Editing a nanobody against an MbtH domain protein

The target, an MbtH domain protein from Actinomycetes (possibly one domain of the full protein): MSDLVVRLSDTDHPVEVGGPNPTPGEFRRRLTELEYVFIRFPDTVGGTELGVSVDSTSTDLSGADFGSSSGVVHVEGTLTLDFEDVRCVADIDLATLRGRGRLVVVAGSRPVA

The starting nanobody, 125 residues long: QVQLVESGGGSVQAGGSLRLSCAASGKLSNFNSVGWFRQAPGKEREGVAALYPKPGTTYYADSVKGRFTVSLDNAKNTVYLQMNSLKPEDTALYYCAASRDGLVASLKPEYYDYWGQGTQVTVSA

Predicted starting complex, target first:
Amino acid sequence: MSDLVVRLSDTDHPVEVGGPNPTPGEFRRRLTELEYVFIRFPDTVGGTELGVSVDSTSTDLSGADFGSSSGVVHVEGTLTLDFEDVRCVADIDLATLRGRGRLVVVAGSRPVA
Amino acid sequence: QVQLVESGGGSVQAGGSLRLSCAASGKLSNFNSVGWFRQAPGKEREGVAALYPKPGTTYYADSVKGRFTVSLDNAKNTVYLQMNSLKPEDTALYYCAASRDGLVASLKPEYYDYWGQGTQVTVSA
Repeated sequence: MSDLVVRLSDTDHPVEVGGPNPTPGEFRRRLTELEYVFIRFPDTVGGTELGVSVDSTSTDLSGADFGSSSGVVHVEGTLTLDFEDVRCVADIDLATLRGRGRLVVVAGSRPVA
Repeated sequence: QVQLVESGGGSVQAGGSLRLSCAASGKLSNFNSVGWFRQAPGKEREGVAALYPKPGTTYYADSVKGRFTVSLDNAKNTVYLQMNSLKPEDTALYYCAASRDGLVASLKPEYYDYWGQGTQVTVSA
């Protein structure tokens, strides 16, 4: 497991919406139409920007109002990082396009009965 | 196994244009990024342009910005590099490449997993 995967999975980090031209409208389009978003972790050396394939079954838009650019989106998705398959879990405030998130290593992450 | 095949290289006078094509045997939409790289004799391979198929996002090296355009035709499963206002310093072997890694490092060749064999572009003064 790479040092970057360990660092980004061991605790919550500040995150921001990445990619070019990050507006609430572009974030909505990527999130719902393209099912692919950019999530940036600015607190690593030089920052870390990730492309995340959205998991629509785990992503929750019910707390968000895209018309007023307010509320919080819960986004979950998958990516490969340094040859590891991981999930990205983040809560994003639409007013700021910033929030908190982390990676989750998939192996052993089963619900506890 | 994904194969990438470049075409469209050739010789052109400075100020001219060429359009490179990259055909893939697998769906390009299954990759995080597809990019164009080049290597001149005696120099290291450098990134030219990259495209992220799912969001449609593009990146360009400063030396080609405004002159080169990368695009994707999903129906033909082909990535193009339109090269305008060519200069002798654009002379190089041009490679198409693709990556599945989620780290956004758009023009760094070390993050690309699949490579074509290249097509030569020669720009005469």

The site was a stretch of the target's strands and neighbouring loops. The binder's CDR3 lay along the strands, with Gly102 making backbone hydrogen bonds to target Gly51 and Thr80, Val104 resting against target Phe38, Glu49 and Leu50, and Asp101 reaching target Asp82. CDR2 covered target Pro20, Tyr36 and Phe38, while Asn32 in CDR1 hydrogen-bonded to that same Tyr36. Numbering runs sequentially along each chain and follows no antibody scheme.

Every structure and binding effect here was computed, and nothing was measured.

1. Following Asp101→Thr and Leu103→Phe, the target was predicted to be bound far worse than by the starting design, which remained the running best. Asp101 had hydrogen-bonded to the backbone of target Asp82, despite their like charges, and Leu103 had only grazed target Thr48, Glu49, Leu50 and Leu81. The variant could not be placed reliably, so neither edit could be singled out.

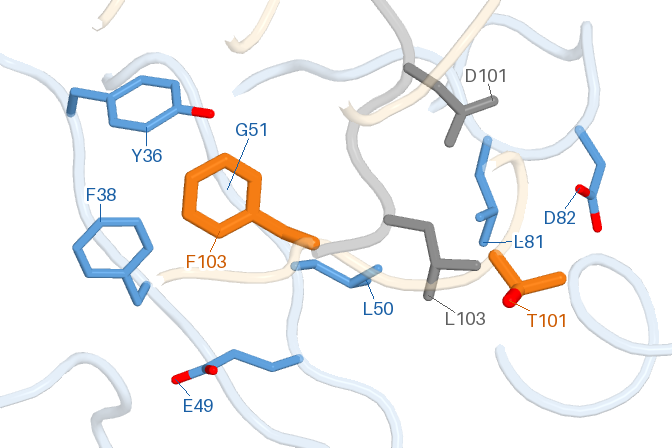
Asp101→Thr and Leu103→Phe near target Glu49, Leu50, Leu81 and Asp82, with old side chains gray, new ones orange and target residues blue. Here and below, any dashes link polar atoms that lie close in one sampled model; the description keeps to bonds found in a majority of the models.

2. The predicted consequence of Gly102→Ile was greatly weakened binding, and the edit was dropped. Gly102 had bonded through its backbone to target Gly51 and Thr80, whereas the variant had no dependable binding geometry. Backbones that close probably left no room for a branched side chain.

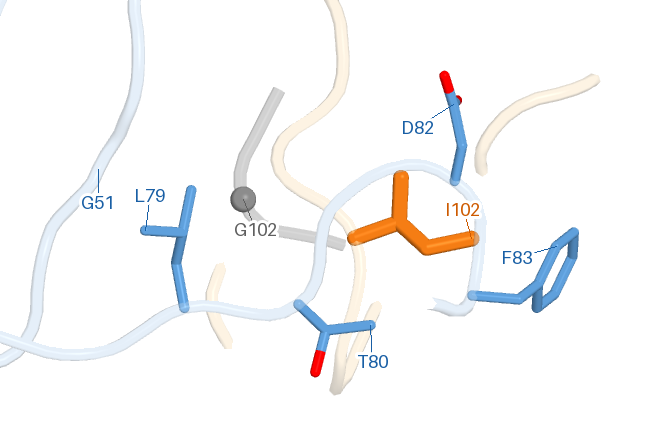
Gly102→Ile, overlaid on the earlier design's pose, near target Gly51, Leu79 and Thr80.

3. Modelled binding with Pro55→Ala and Thr57→Val improved, and this pair became the running best. The CDR2 partners stayed the same: target Tyr36 and Phe38 for position 55, and target Pro20 and Phe38 for position 57. Valine swaps threonine's hydroxyl for a methyl, which plausibly suited those nonpolar rings, and alanine may have let the loop settle differently. Either edit could have supplied the gain.

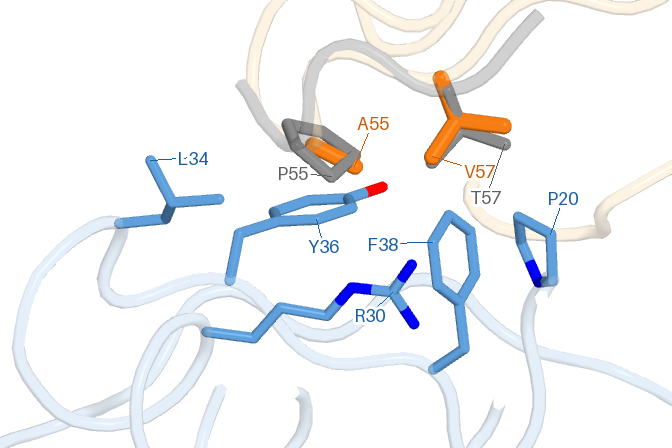
Pro55→Ala and Thr57→Val beside target Pro20, Tyr36 and Phe38.

4. Binding was evaluated for Asn32→Ser with Leu103→Pro, which together were predicted to hurt it badly and were discarded. In the running best, Asn32 hydrogen-bonded to target Tyr36 and Leu103 leaned on target Leu81. No trustworthy pose emerged afterwards. Serine may have been too short to reach, or proline may have distorted the backbone between Gly102 and Val104, both of which bonded to the target.

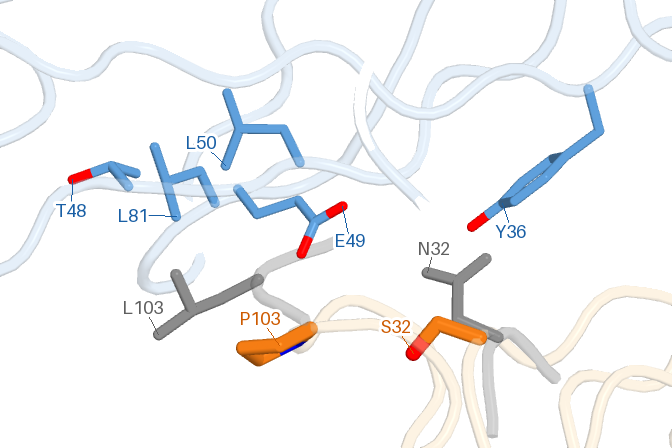
Asn32→Ser and Leu103→Pro, superposed on the earlier design's pose, near target Tyr36 and Leu81.

5. The computed grip of the Val104→Ala variant on the target loosened, so valine stayed. Alanine kept the backbone hydrogen bond to target Glu49 and still touched Glu49 and Phe38, but it lost target Leu50. The binder's Tyr52 picked up a contact with Phe38, evidently without making up the difference. A lone methyl probably underfilled this hydrophobic spot.

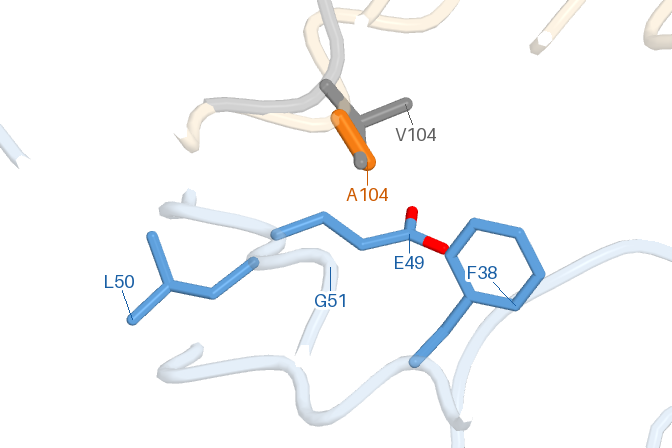
Val104→Ala with target Phe38, Glu49, Leu50 and Gly51.

6. The Asp101→Gly variant was compared with the running best, and its predicted binding was judged far worse. Aspartate, which was retained, lay against target Leu81 and hydrogen-bonded to the backbone of target Asp82. Glycine removed the nearby like charge, yet left the complex without a convincing arrangement. The side chain's contacts, or the firmer loop it gave, apparently mattered more than any repulsion.

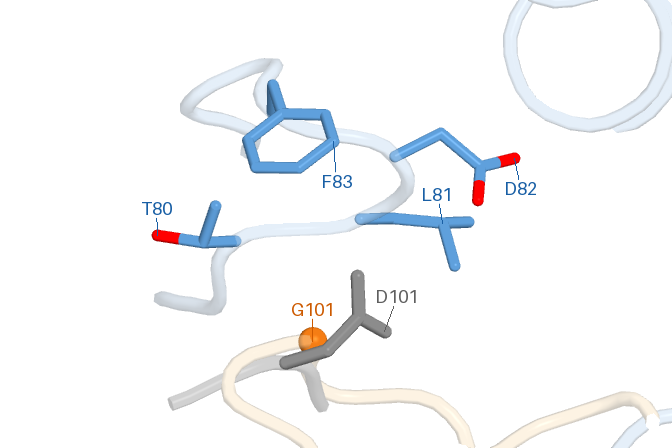
Asp101→Gly near target Thr80, Leu81, Asp82 and Phe83.

7. Following Val57→Ile, the target was expected to be bound worse than by the running best, which kept its valine. Both residues sat against target Pro20 and Phe38, so the contacts did not explain the loss. One reading is that the space was already full and an extra carbon crowded it.

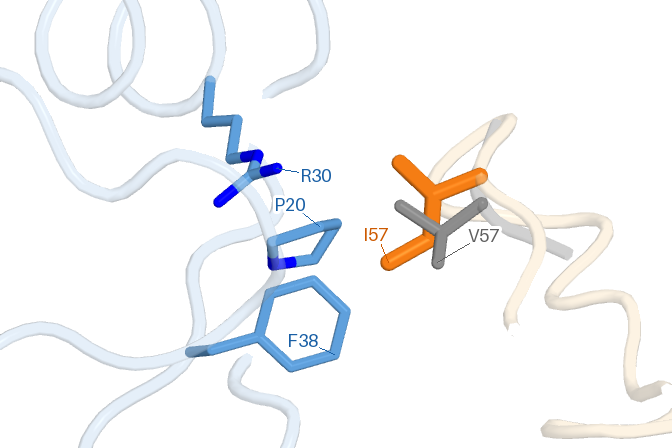
Val57→Ile beside target Pro20, Arg30 and Phe38.

8. The modelled consequence of Val104→Tyr was severely weakened binding, and it was not carried forward. Valine had fitted against target Phe38, Glu49 and Leu50 while bonding to the Glu49 backbone, but the tyrosine variant found no credible pose. Taken with the alanine result, this suggested a snug space that a methyl underfilled and an aromatic ring overfilled.

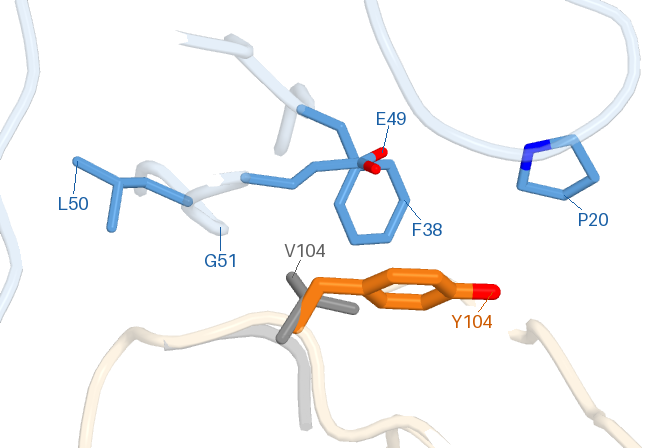
Val104→Tyr near target Phe38, Glu49 and Leu50.

9. Predicted binding with Val57→Met worsened sharply, leaving the running best unchanged. Valine's contacts with target Pro20 and Phe38 gave way to an uncertain placement of the binder. Methionine is hydrophobic too, but longer and more flexible, so this position seemed to need a compact shape as well as a greasy surface.

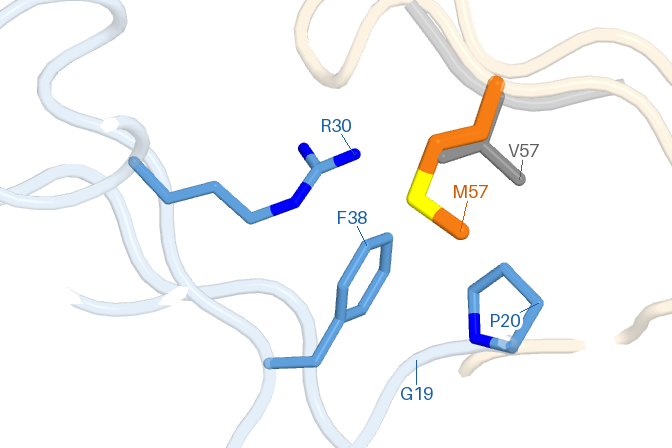
Val57→Met near target Gly19, Pro20, Arg30 and Phe38.

10. Binding was assessed for Asp101→Asn with Gly102→Phe, a pair predicted to do it great harm and therefore set aside. The original residues had engaged target Leu81, Asp82, Gly51 and Thr80, and the variant could not be positioned with any certainty. Since isoleucine alone had been so costly at 102, phenylalanine was a likely culprit. Whether a neutral asparagine could serve at 101 remained open.

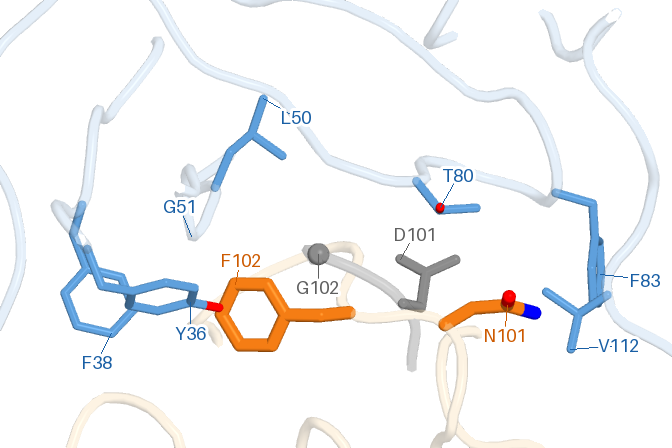
Asp101→Asn and Gly102→Phe near target Leu50, Gly51, Thr80 and Phe83.

11. The modelled grip of the variant carrying Lys54→Val and Val57→Trp loosened greatly, and neither edit was kept. Valine at 54 still touched target Tyr36, as lysine had. Tryptophan kept target Pro20 but lost target Phe38, and the binder's Ala55 came away from Tyr36. The large ring may have levered CDR2 off the aromatic patch, though the edit at 54 could have contributed.

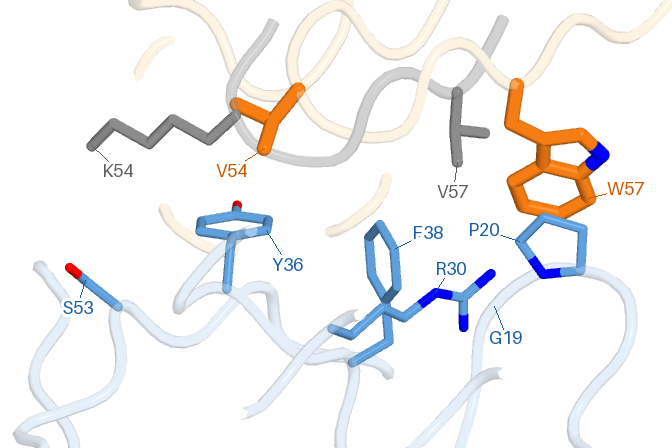
Lys54→Val and Val57→Trp with target Pro20, Tyr36 and Phe38.

12. The variant with Leu103→Asn and Val104→Gln was weighed against the running best, and its computed binding was far poorer, so it was dropped. Leu103 had covered target Leu81, and Val104 had covered target Phe38, Glu49 and Leu50. No reliable complex was obtained with the amides. Polar groups are costly to bury against a largely hydrophobic surface, a plausible cause at either position.

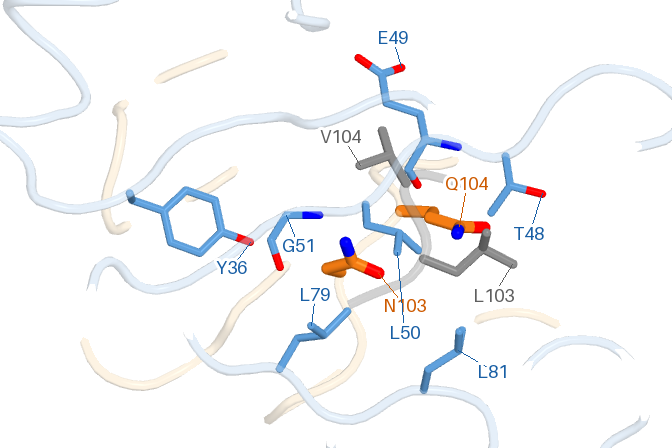
Leu103→Asn and Val104→Gln, placed on the earlier design's pose, near target Glu49, Leu50 and Leu81.

13. Following Asn32→Tyr and Asp113→Gln, the target was predicted to be bound about as well as by the running best, which stayed in place. Tyrosine gave up the hydrogen bond to target Tyr36, instead resting on Tyr36 and Leu79 and bonding to the backbone of target Thr80. Position 113 in CDR3 lost its faint touch on target Phe83, while the binder's Tyr59 settled onto target Pro20. Position 32 seemed to have room for a ring, but the new contacts brought no net gain.

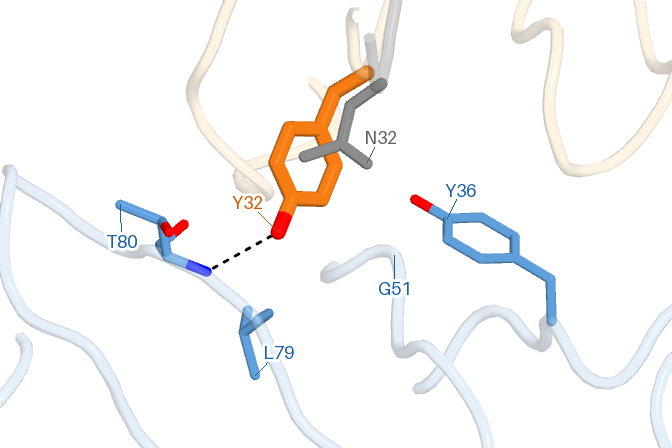
Asn32→Tyr with target Tyr36, Gly51, Leu79 and Thr80.

14. The expected consequence of Asp101→Pro with Gly102→Tyr was much weaker binding, and the pair was discarded. Where aspartate and glycine had held target Leu81, Asp82, Gly51 and Thr80, there was no longer a well-defined pose. Proline restricts the backbone and tyrosine adds bulk where there had been none, so either could have disrupted this close approach.

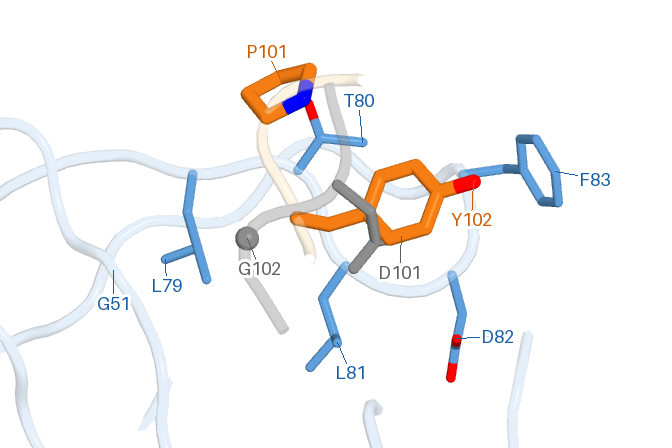
Asp101→Pro and Gly102→Tyr, overlaid on the earlier design's pose, near target Gly51, Thr80, Leu81 and Asp82.

15. Computed binding with Ala55→Tyr and Tyr59→Arg worsened drastically, and both edits were left behind. Ala55 had nestled against target Tyr36 and Phe38, while Tyr59 had just brushed target Pro20. The variant's placement was unreliable. Crowding by a big ring at 55 was a reasonable guess, but the new charge at 59 was never tested separately.

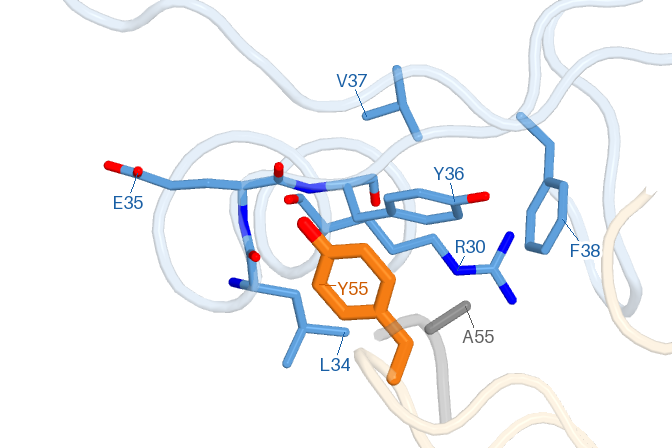
Ala55→Tyr, superposed on the earlier design's pose, near target Leu34, Tyr36 and Phe38.

16. Binding was evaluated for Asn32→His, which was predicted to help and joined Ala55 and Val57 in the running best. Histidine hydrogen-bonded to target Tyr36 just as asparagine had, so the contacts alone did not account for the gain. Its compact ring may have presented that bond at a better distance or angle. The tyrosine tried here earlier had also offered a ring, but had given the bond up.

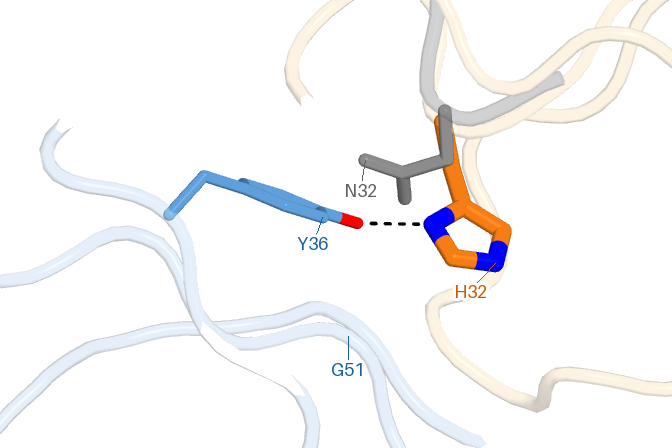
Asn32→His beside target Tyr36 and Gly51.

17. The predicted grip of the Val34→Met variant loosened, so the running best stood. Neither residue at this CDR1 position made lasting contact with the target. Elsewhere, the binder's His32 gained packing against target Tyr36 and its Lys54 gained a hydrogen bond to target Ser53, neither of which explained a loss. The effect was presumably indirect, perhaps through the packing beneath the loops.

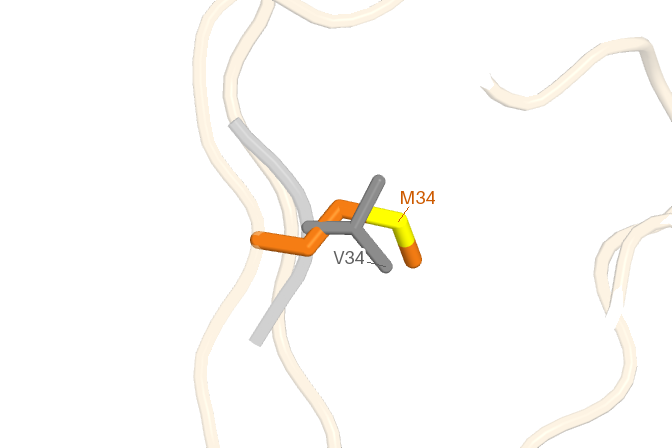
Val34→Met, with no target residue close enough to be drawn.

18. The variant combining Val34→Met and Ser106→Arg was compared with the running best, and its modelled binding was judged better, so both edits were carried forward. Met34 again stayed clear of the target. In CDR3, Ser106 had made no steady contact, whereas arginine formed a salt bridge with target Glu49. Because Met34 alone had been unfavorable, the gain most likely came from this long, positive side chain reaching the acid. Arginine was not tried without Met34.

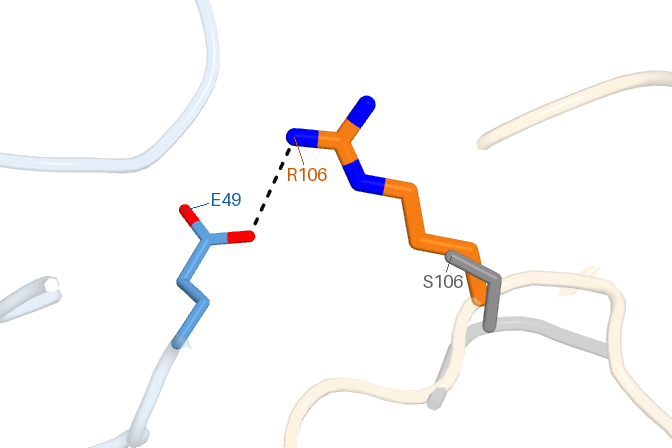
Ser106→Arg with target Glu49.

19. Following Val57→Ile, now on the design carrying His32, Met34 and Arg106, the target was predicted to be bound worse than by the running best, and valine stayed. Isoleucine met target Pro20 and Phe38 just as valine did, so the contacts again gave no explanation. Seeing the same loss on two backgrounds supported a tight size limit here.

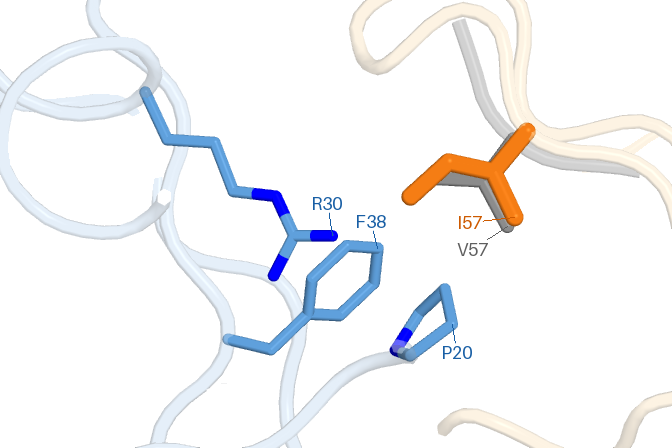
Val57→Ile near target Pro20, Arg30 and Phe38.

The overall best was the design from trial 18, carrying Asn32→His, Val34→Met, Pro55→Ala, Thr57→Val and Ser106→Arg. It had a confidently modelled interface and was predicted to bind far better than the starting nanobody.

Its sequence: QVQLVESGGGSVQAGGSLRLSCAASGKLSNFHSMGWFRQAPGKEREGVAALYPKAGVTYYADSVKGRFTVSLDNAKNTVYLQMNSLKPEDTALYYCAASRDGLVARLKPEYYDYWGQGTQVTVSA

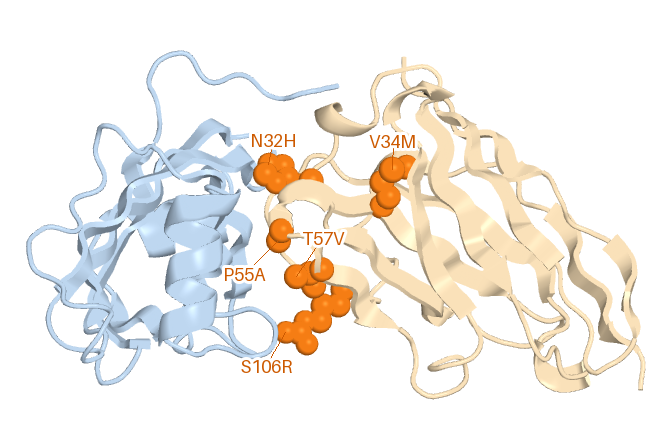
The whole final complex, with the target pale blue, the binder pale orange and side chains that differ from the start shown as orange spheres.

So what did this target want? The predictions favored a CDR3 lying close against its strands. That meant Asp101 at target Leu81 and Asp82 despite the like charge, Gly102 bonding to the backbones of target Gly51 and Thr80, and a medium-sized hydrophobic Val104 against target Phe38, Glu49 and Leu50. Leu103 was only ever replaced alongside other edits, so keeping it was the cautious choice. A positive side chain at 106, paired with target Glu49, appeared to add to this core.

Over target Pro20, Tyr36 and Phe38, the predictions favored compact nonpolar residues, Ala55 and Val57, flanked by the binder's Lys54 on Tyr36 and Tyr59 on Pro20. At 32 they favored histidine, which kept the hydrogen bond to target Tyr36. They argued against any of the bulky residues tried at 102, glycine at 101, shrinking or greatly enlarging 104, and anything larger than valine at 57. Met34 on its own was also disfavored, and its presence in the final design was no evidence that it helped.